The target is a DUF2480 family protein from Bacteroidota.

Target sequence: MDAIRNRVQESGIVTIDPVDFYVEGERVVFDFSEHLFQGLILKEKEFREFIKNNDWSKYTGKLVAIDCSVDALIPYWAYMLVAVSLKPYAGYFISGNLNDLEKSLFQQKLSEMKTEEYADKKIMIKGCGEKPVPVFVYTELVNKLKPVVSSIMYGEPCSAVPVYKRG

Starting minibinder: NELDEEIDEVFSELFRQAREMGVRLSKKEIRKLLGDVDSEIAEKVAEKYGDDEVDFYDDPEPAKKFRKTIRKLVKIFAEERKKQ

Backbone model:
């Protein structure tokens, strides 16, 4: 046990699984399309009445995308009213579609990464597992790690693809 | 009447919102776009939200969507008047 652990530590190889940056939780969409006059325009007085009467607690702990699924002009103040209403309940929210939400969630987790822990290490970045990981996560890992690591590889130990080696 | 009040409210709201987004139209263009709906409403909206000069700003995406929305609403209200 200790000898095996010591050999791994001495090798300096660290494996990063990008799935570890995936945020768990229910994804939902608040869609302005449901509140448009004739599917075209948001009427301020009517929308404020909806905001006032809506049960926002149904968003408790959820990961919310504030979006409009139809081709309509949505004023910025309307996004702000929804955000104000979501703030006491939602676990997280952004303006955009579900793809934007996934990107924002990964970016939040990546921003929490402490790169000094990887100083002079050889990095193995694992490929995608069962959960989809957007390609930008891989490029951001390189952005954060290249300045401090000795090498970066992609894949599995037996079939690793070399990406970077400090010269 | 109630329809005229709704038409005024909807177009006043629409042009106010579009102007907040940086979409600028001349008074002449507004009168032309809305004239078939109601000439009094067209003049009121043009005077309140229209520019006296030719639109200098190149804003094709929001302006394109805005004109499309105007034309759809004009058609809807024309159909509504037929029911009266």
């Amino acid at each position: 046990m200790d000898a095996i652990r010591n050999r791994v530590q001495e090798s300096g190889i660290v494996t990063i699984d990008p799935v570890d940056f995936y945020v768990e939780g229910e994804r939902v969409v608040f869609d302005f399309s449901e509140h448009l006059f004739q599917g075209l325009i948001l009427k301020e007085k009517e929308f404020r009445e909806f905001i006032k009467n809506n049960d926002w607690s149904k968003y408790t702990g959820k990961l919310v995308a504030i979006d409009c699924s139809v081709d309509a002009l949505i004023p910025y103040w309307a996004y702000m009213l929804v955000a104000v209403s979501l703030k006491p309940y939602a676990g997280y929210f952004i303006s955009g579609n579900l793809n934007d939400l996934e990107k924002s969630l990964f970016q939040q987790k990546l921003s929490e990464m402490k790169t000094e822990e990887y100083a002079d290490k050889k990095i193995m970045i694992k490929g995608c597992g069962e959960k989809p990981v957007p390609v930008f996560v891989y490029t951001e890992l390189v952005n954060k790690l290249k300045p401090v690591v000795s090498s970066i590889m992609y894949g599995e130990p037996c079939s690793a693809v070399p990406v970077y080696k400090r010269g | 009447n109630e329809l005229d009040e709704e038409i005024d409210e909807v177009f006043s709201e629409l042009f106010r919102q579009a102007r907040e987004m940086g979409v600028r139209l001349s008074k002449k263009e507004i009168r032309k776009l809305l004239g078939d709906v109601d000439s009094e409403i067209a003049e009121k909206v043009a005077e309140k939200y229209g520019d006296d000069e030719v639109d200098f700003y190149d804003d094709p995406e929001p302006a394109k969507k805005f004109r499309k929305t105007i034309r759809k609403l004009v058609k809807i209200f024309a159909e509504e008047r037929k029911k009266q």

All structures and outcomes described here are model predictions, untested by experiment.

What does L73I do in the binder's fourth helix, where Leu73 rests against the target's Phe37 and Leu40? Predicted affinity is lower, so the starting design remains the current lead. Isoleucine keeps the Leu40 contact but trades Phe37 for target Ile41. Branching closer to the backbone probably fits this hydrophobic patch less well.

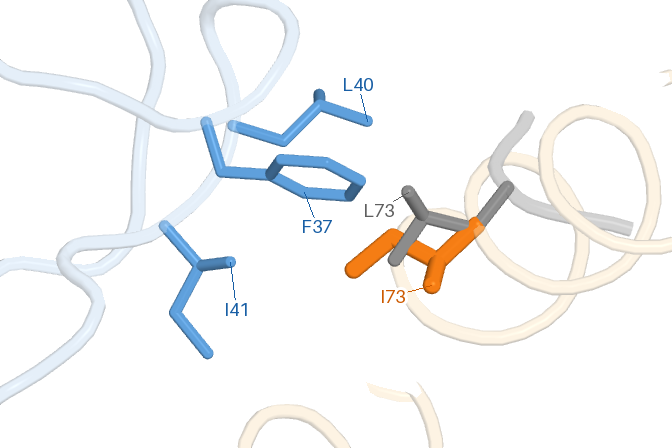
L73I beside target Phe37, Leu40 and Ile41, with the old side chain gray, the new one orange and target residues blue. These views use one predicted model apiece and draw its polar contacts as dashes; the text goes by what most predictions agree on, which may be fewer bonds.

How does F66R fare, replacing a helix 4 ring that lies against the target's own Leu73? It is strongly disfavored by the calculation. No reliable pose emerges, so the new contacts are unknown, but a charged group may be a poor partner for that nonpolar side chain.

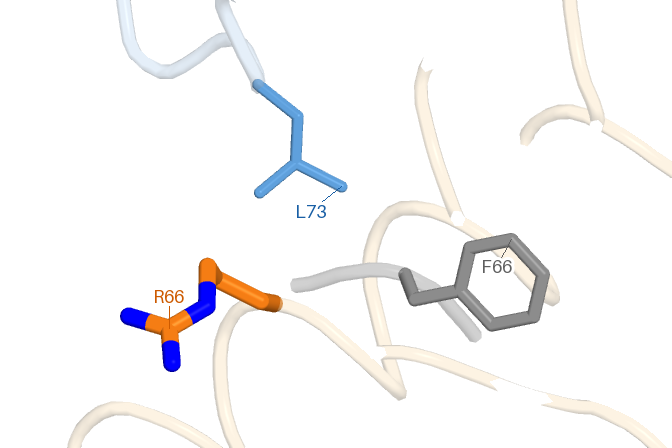
F66R near target Leu73, with the variant laid onto the earlier design's pose.

What happens with L14T and E20Q together in helix 1, where Leu14 contacts target Ile41 and Glu20 just grazes target Trp77? Computed binding goes up, and both mutations enter the current lead. Thr14 still meets Ile41, Gln20 hydrogen-bonds to Trp77, and binder Lys68 gains a salt bridge to target Asp71. The new polar contacts plausibly help, though neither mutation can be credited alone.

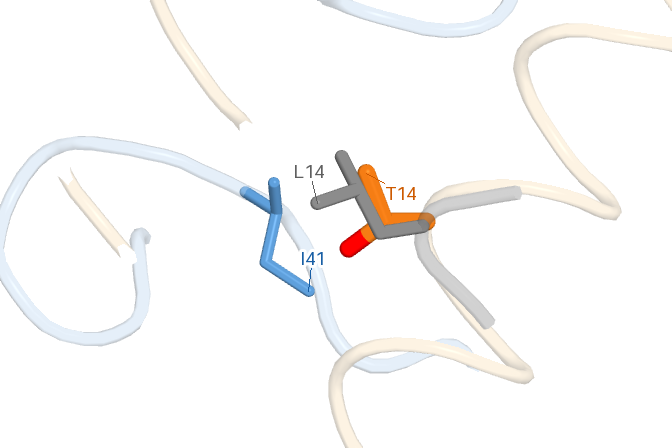
L14T next to target Ile41.

Binder Glu13, in helix 1, touches target Ile41 and sits near the similarly charged target Glu44. What comes of reversing its charge with E13R? The variant is predicted to bind much more weakly and cannot be placed with confidence. Simple charge matching would suggest the opposite, and the contacts leave the loss unexplained.

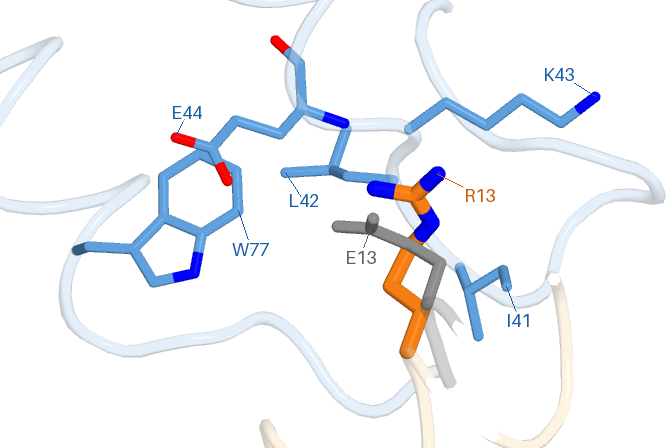
E13R among target Ile41, Leu42, Lys43, Glu44 and Trp77.

What about M21L, at a helix 1 methionine that leans on target Leu73? Predicted affinity is essentially unchanged, and the current lead keeps methionine. Leucine contacts target Leu73 and Tyr76, while binder Gln17 picks up target Ile41. A nonpolar side chain of similar size seems to do the same job.

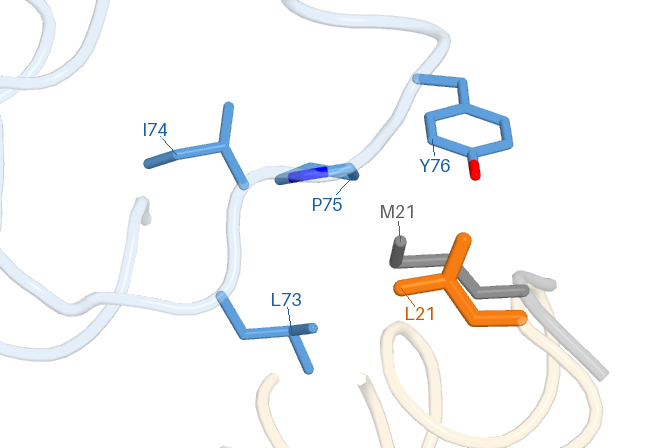
M21L with target Leu73, Ile74, Pro75 and Tyr76.

Binder Glu9 in helix 1 brushes target Lys43, and Phe77 in helix 4 sits against target Phe37. How does the pair E9M and F77M compare with the current lead? Computed binding goes down sharply. Neither methionine holds a steady target contact, and binder Val10 and Leu73 also lose Phe37, with Leu73 gaining target Ile41. Removing the ring may loosen the whole cluster around Phe37, although this round cannot separate the mutations.

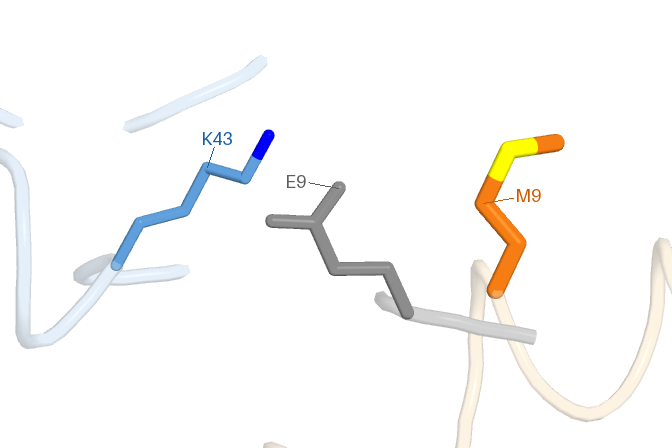
E9M near target Lys43.

What if E13L puts a nonpolar side chain in place of the binder glutamate beside target Ile41 and Glu44? Predicted affinity is far lower. Leu13 touches target Lys43 instead of Ile41. Both arginine and leucine remove the apparent repulsion, so glutamate probably supplies something that outweighs it, perhaps through its shape or polar tip.

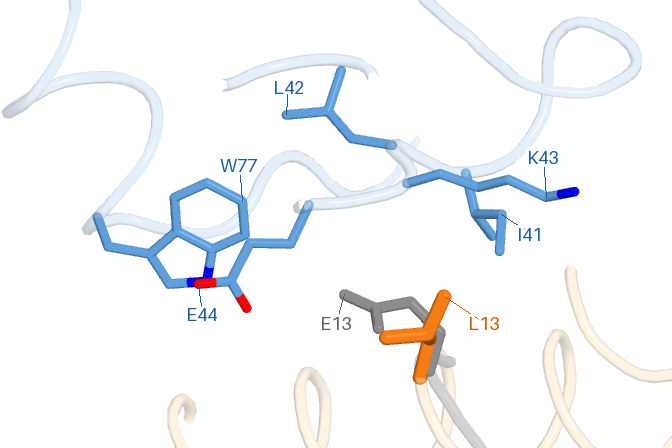
E13L among target Ile41, Leu42, Lys43, Glu44 and Trp77.

What does K64R change, given that Lys64 in helix 4 has no lasting contact with the target? The mutation is favored by the calculation and joins the current lead. Arg64 forms a salt bridge with target Asp71. The charge is the same as before, so arginine's longer reach and broad hydrogen-bonding end likely make the difference.

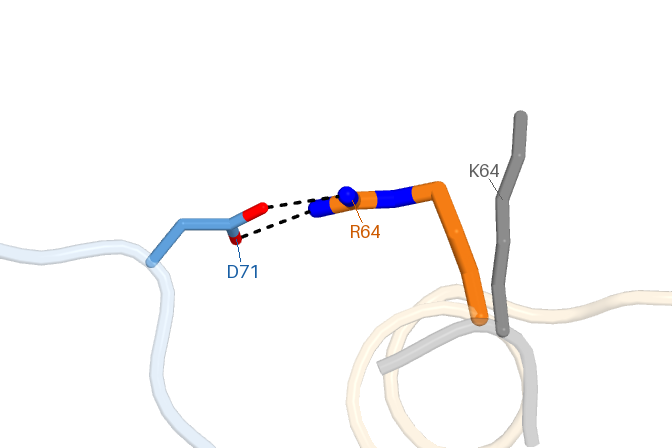
K64R beside target Asp71.

How does the design respond to P62H, at a helix 4 proline that only skims target Leu73 and Tyr76? It is predicted to bind more tightly, and His62 is carried forward. The histidine settles against target Leu73, which binder Phe66 no longer touches. Binder Glu13 also gains contact with target Lys43, and Met21 with target Pro75. The larger ring may cover this loop better and subtly reseat the binder.

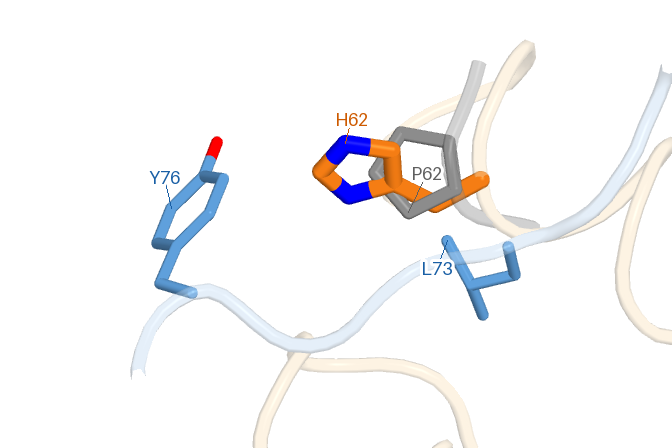
P62H with target Leu73 and Tyr76.

Binder Met21 now lies across target Leu73, Pro75 and Tyr76. What follows when M21G removes its side chain? Computed binding goes down. Glycine makes no stable contact, and binder Glu13 loses both its contact with target Lys43 and a hydrogen bond to the backbone of target Glu44. Since leucine is tolerated, this position appears to need nonpolar bulk, and glycine may also weaken the helix.

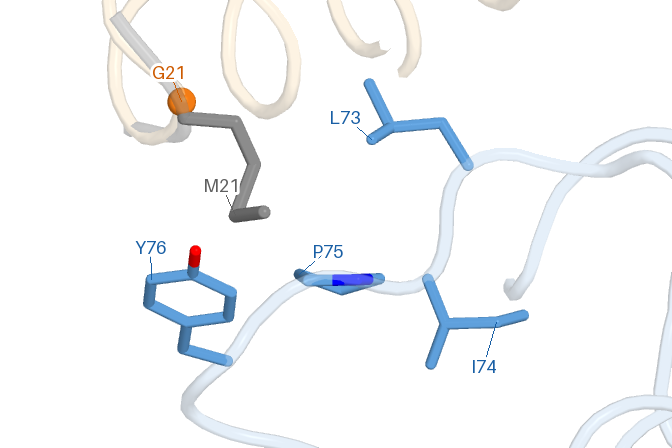
M21G with target Leu73, Ile74, Pro75 and Tyr76.

What is the effect of L73K, which gives a charge to the binder position facing target Phe37 and Leu40? It is disfavored by the calculation. Lysine retains Leu40 but not Phe37, which binder Val10 and Phe77 lose as well. Binder Glu13 gains target Ile41, and Glu61 is no longer near the like charge of target Asp71, but the disrupted hydrophobic cluster seems to matter more.

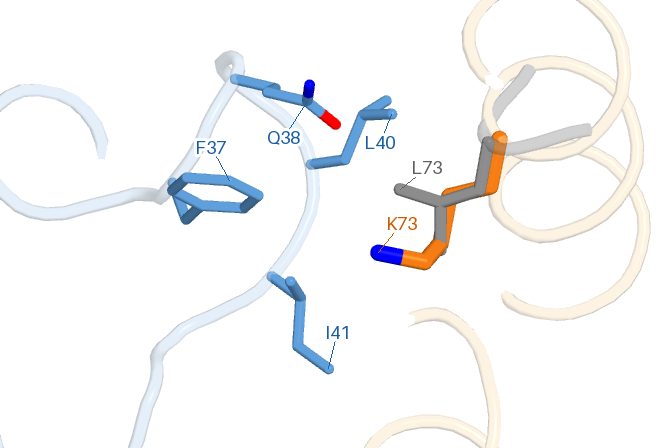
L73K beside target Phe37, Gln38, Leu40 and Ile41.

How does L73I behave in the updated lead, where binder Leu73 still meets target Phe37 and Leu40? Predicted affinity is again lower. This time isoleucine misses Phe37 and scarcely reaches Leu40, while binder Glu13 shifts from target Lys43 to Ile41. The same result in two backgrounds suggests that leucine's shape matters beyond its hydrophobicity.

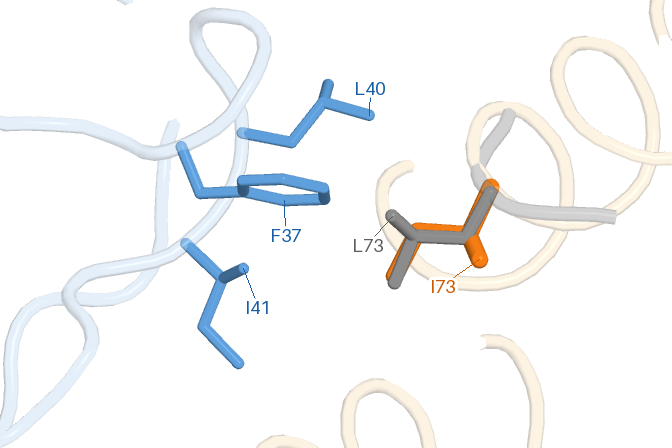
L73I with target Phe37, Leu40 and Ile41.

Binder Gln17, in helix 1, hydrogen-bonds to the backbone of target Leu42 and nestles against target Pro75 and Trp77. What does Q17H do? The variant is predicted to bind more weakly. Histidine preserves the Pro75 and Trp77 contacts but loses the hydrogen bond, probably because its rigid ring cannot put a polar atom where glutamine's amide sits.

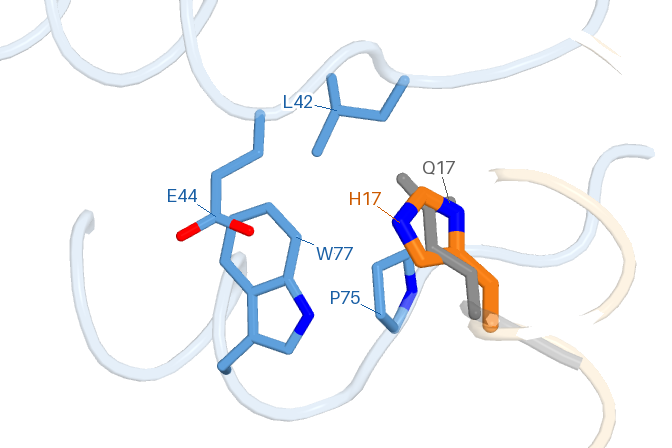
Q17H among target Leu42, Glu44, Pro75 and Trp77.

What results from combining E40D, at a helix 3 position with no steady target contact, and L73Y, at the binder leucine touching target Phe37 and Leu40? Computed binding goes down. Tyrosine hydrogen-bonds to the Phe37 backbone and contacts target Gln38, Leu40 and Ile41, and binder Glu9 gains a salt bridge to target Lys43. However, binder Thr69, Ile76 and Phe77 lose their hold on Leu40, Gln38 and Phe37, respectively. The bulky ring may displace its neighbors, though E40D could contribute too.

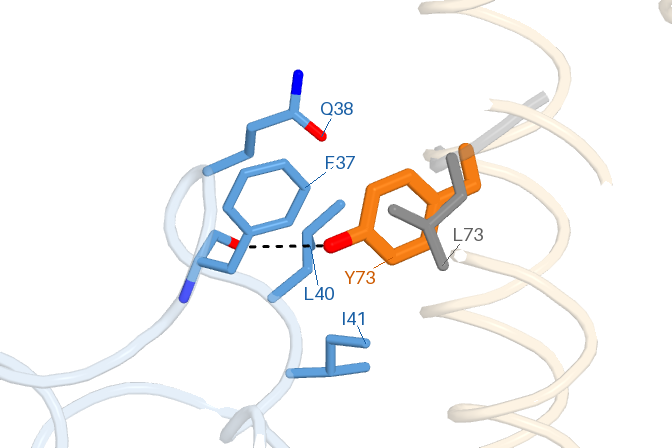
L73Y beside target Phe37, Gln38, Leu40 and Ile41.

What happens when I76V shortens the helix 4 residue resting on target Gln38? Computed binding stays about level, and the current lead retains isoleucine. Valine still reaches Gln38, suggesting that the extra carbon adds little here.

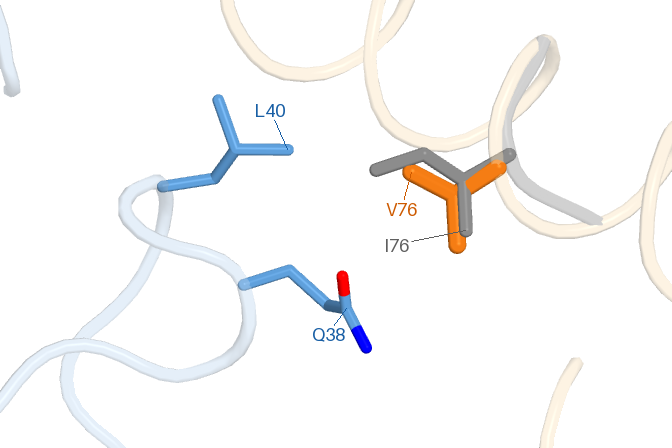
I76V near target Gln38 and Leu40.

Binder Gln17 engages the target's Leu42 backbone, Pro75 and Trp77, while Arg64 pairs with target Asp71. How do Q17M and R64Q fare together? They are heavily disfavored by the calculation. Met17 touches target Leu73 and Pro75 without the hydrogen bond, Gln64 forms no salt bridge, and binder Lys65 leaves target Ala72. New contacts from binder Glu6 to target Phe37 and from Glu9 to target Lys43 apparently cannot compensate. Either lost polar link, or both, could be responsible.

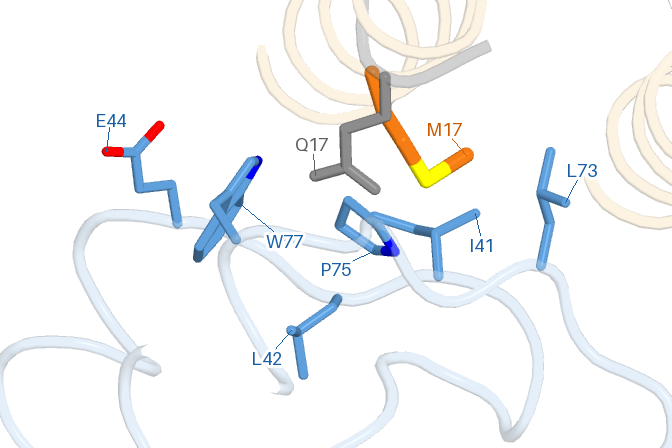
Q17M among target Ile41, Leu42, Glu44, Leu73, Pro75 and Trp77.

What about Q17A alone, trimming the glutamine that meets target Leu42, Pro75 and Trp77? Predicted affinity is lower. Alanine only grazes Pro75, and binder Glu13 loses its hydrogen bond to the target Glu44 backbone. As with histidine, the missing bond to Leu42 is a likely cause, here joined by lost packing.

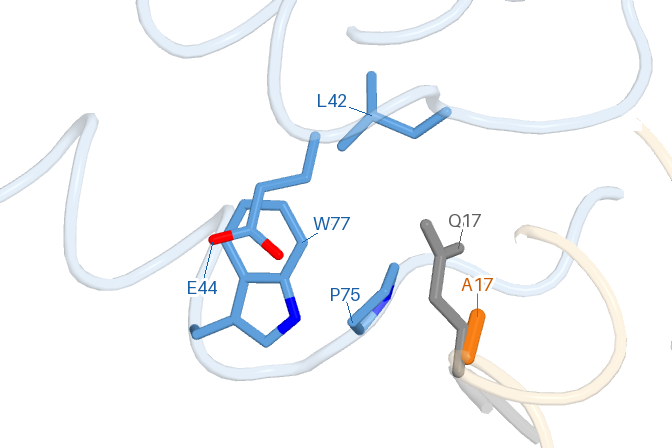
Q17A with target Leu42, Glu44, Pro75 and Trp77.

What do Q17I and K65Y do together, replacing that same glutamine and a helix 4 lysine that lies along target Ala72 and Leu73? The design is predicted to bind far more weakly, and its placement is too uncertain to assign contacts. Isoleucine cannot supply glutamine's hydrogen bond, and tyrosine might crowd the target loop, but their separate effects are unknown.

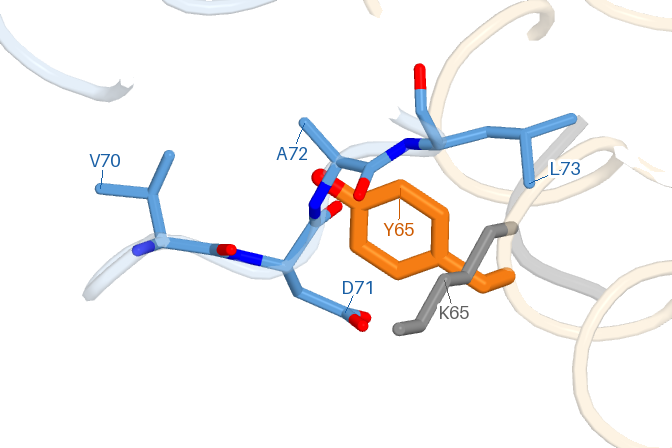
K65Y near target Val70, Asp71, Ala72 and Leu73, with the variant laid onto the earlier design's pose.

The best design overall carries L14T, E20Q, P62H and K64R. Its predicted affinity is much higher than that of the starting design, and its interface is modeled with confidence.

Final sequence: NELDEEIDEVFSETFRQARQMGVRLSKKEIRKLLGDVDSEIAEKVAEKYGDDEVDFYDDPEHARKFRKTIRKLVKIFAEERKKQ

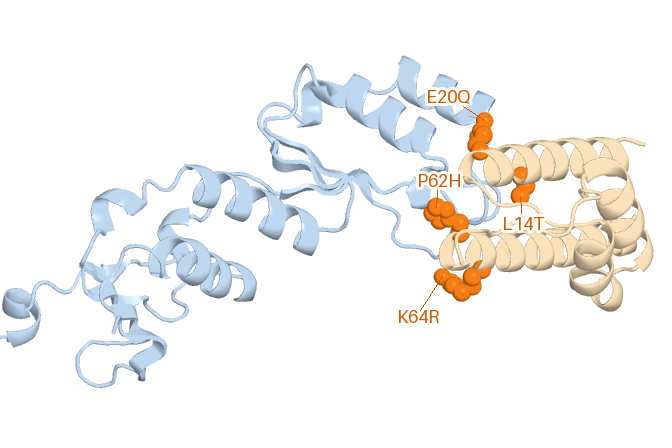
The whole final complex, with the target pale blue, the binder pale orange and side chains that differ from the start as orange spheres.

The predictions favor a binder whose first and fourth helices cover the target's hydrophobic loop residues and add well-placed polar contacts. On helix 1, that means Gln17 for the target's Leu42 backbone, Glu13 for its Glu44 backbone despite the nearby like charge, and methionine or leucine at position 21 against target Leu73 and Tyr76. Binder Arg16 pairs with target Glu44, while Thr14 and Gln20, favored as a pair, meet target Ile41 and Trp77.

On helix 4, the calculation prefers leucine at position 73, clustered with binder Val10 and Phe77 around target Phe37. It also favors His62 against target Leu73 and Arg64 alongside Lys68 at target Asp71, while position 76 accepts isoleucine or valine. The predictions argue against replacing binder Glu13 or Gln17, stripping the side chain from position 21, putting arginine at 66, or changing the shape or charge of the leucine at 73.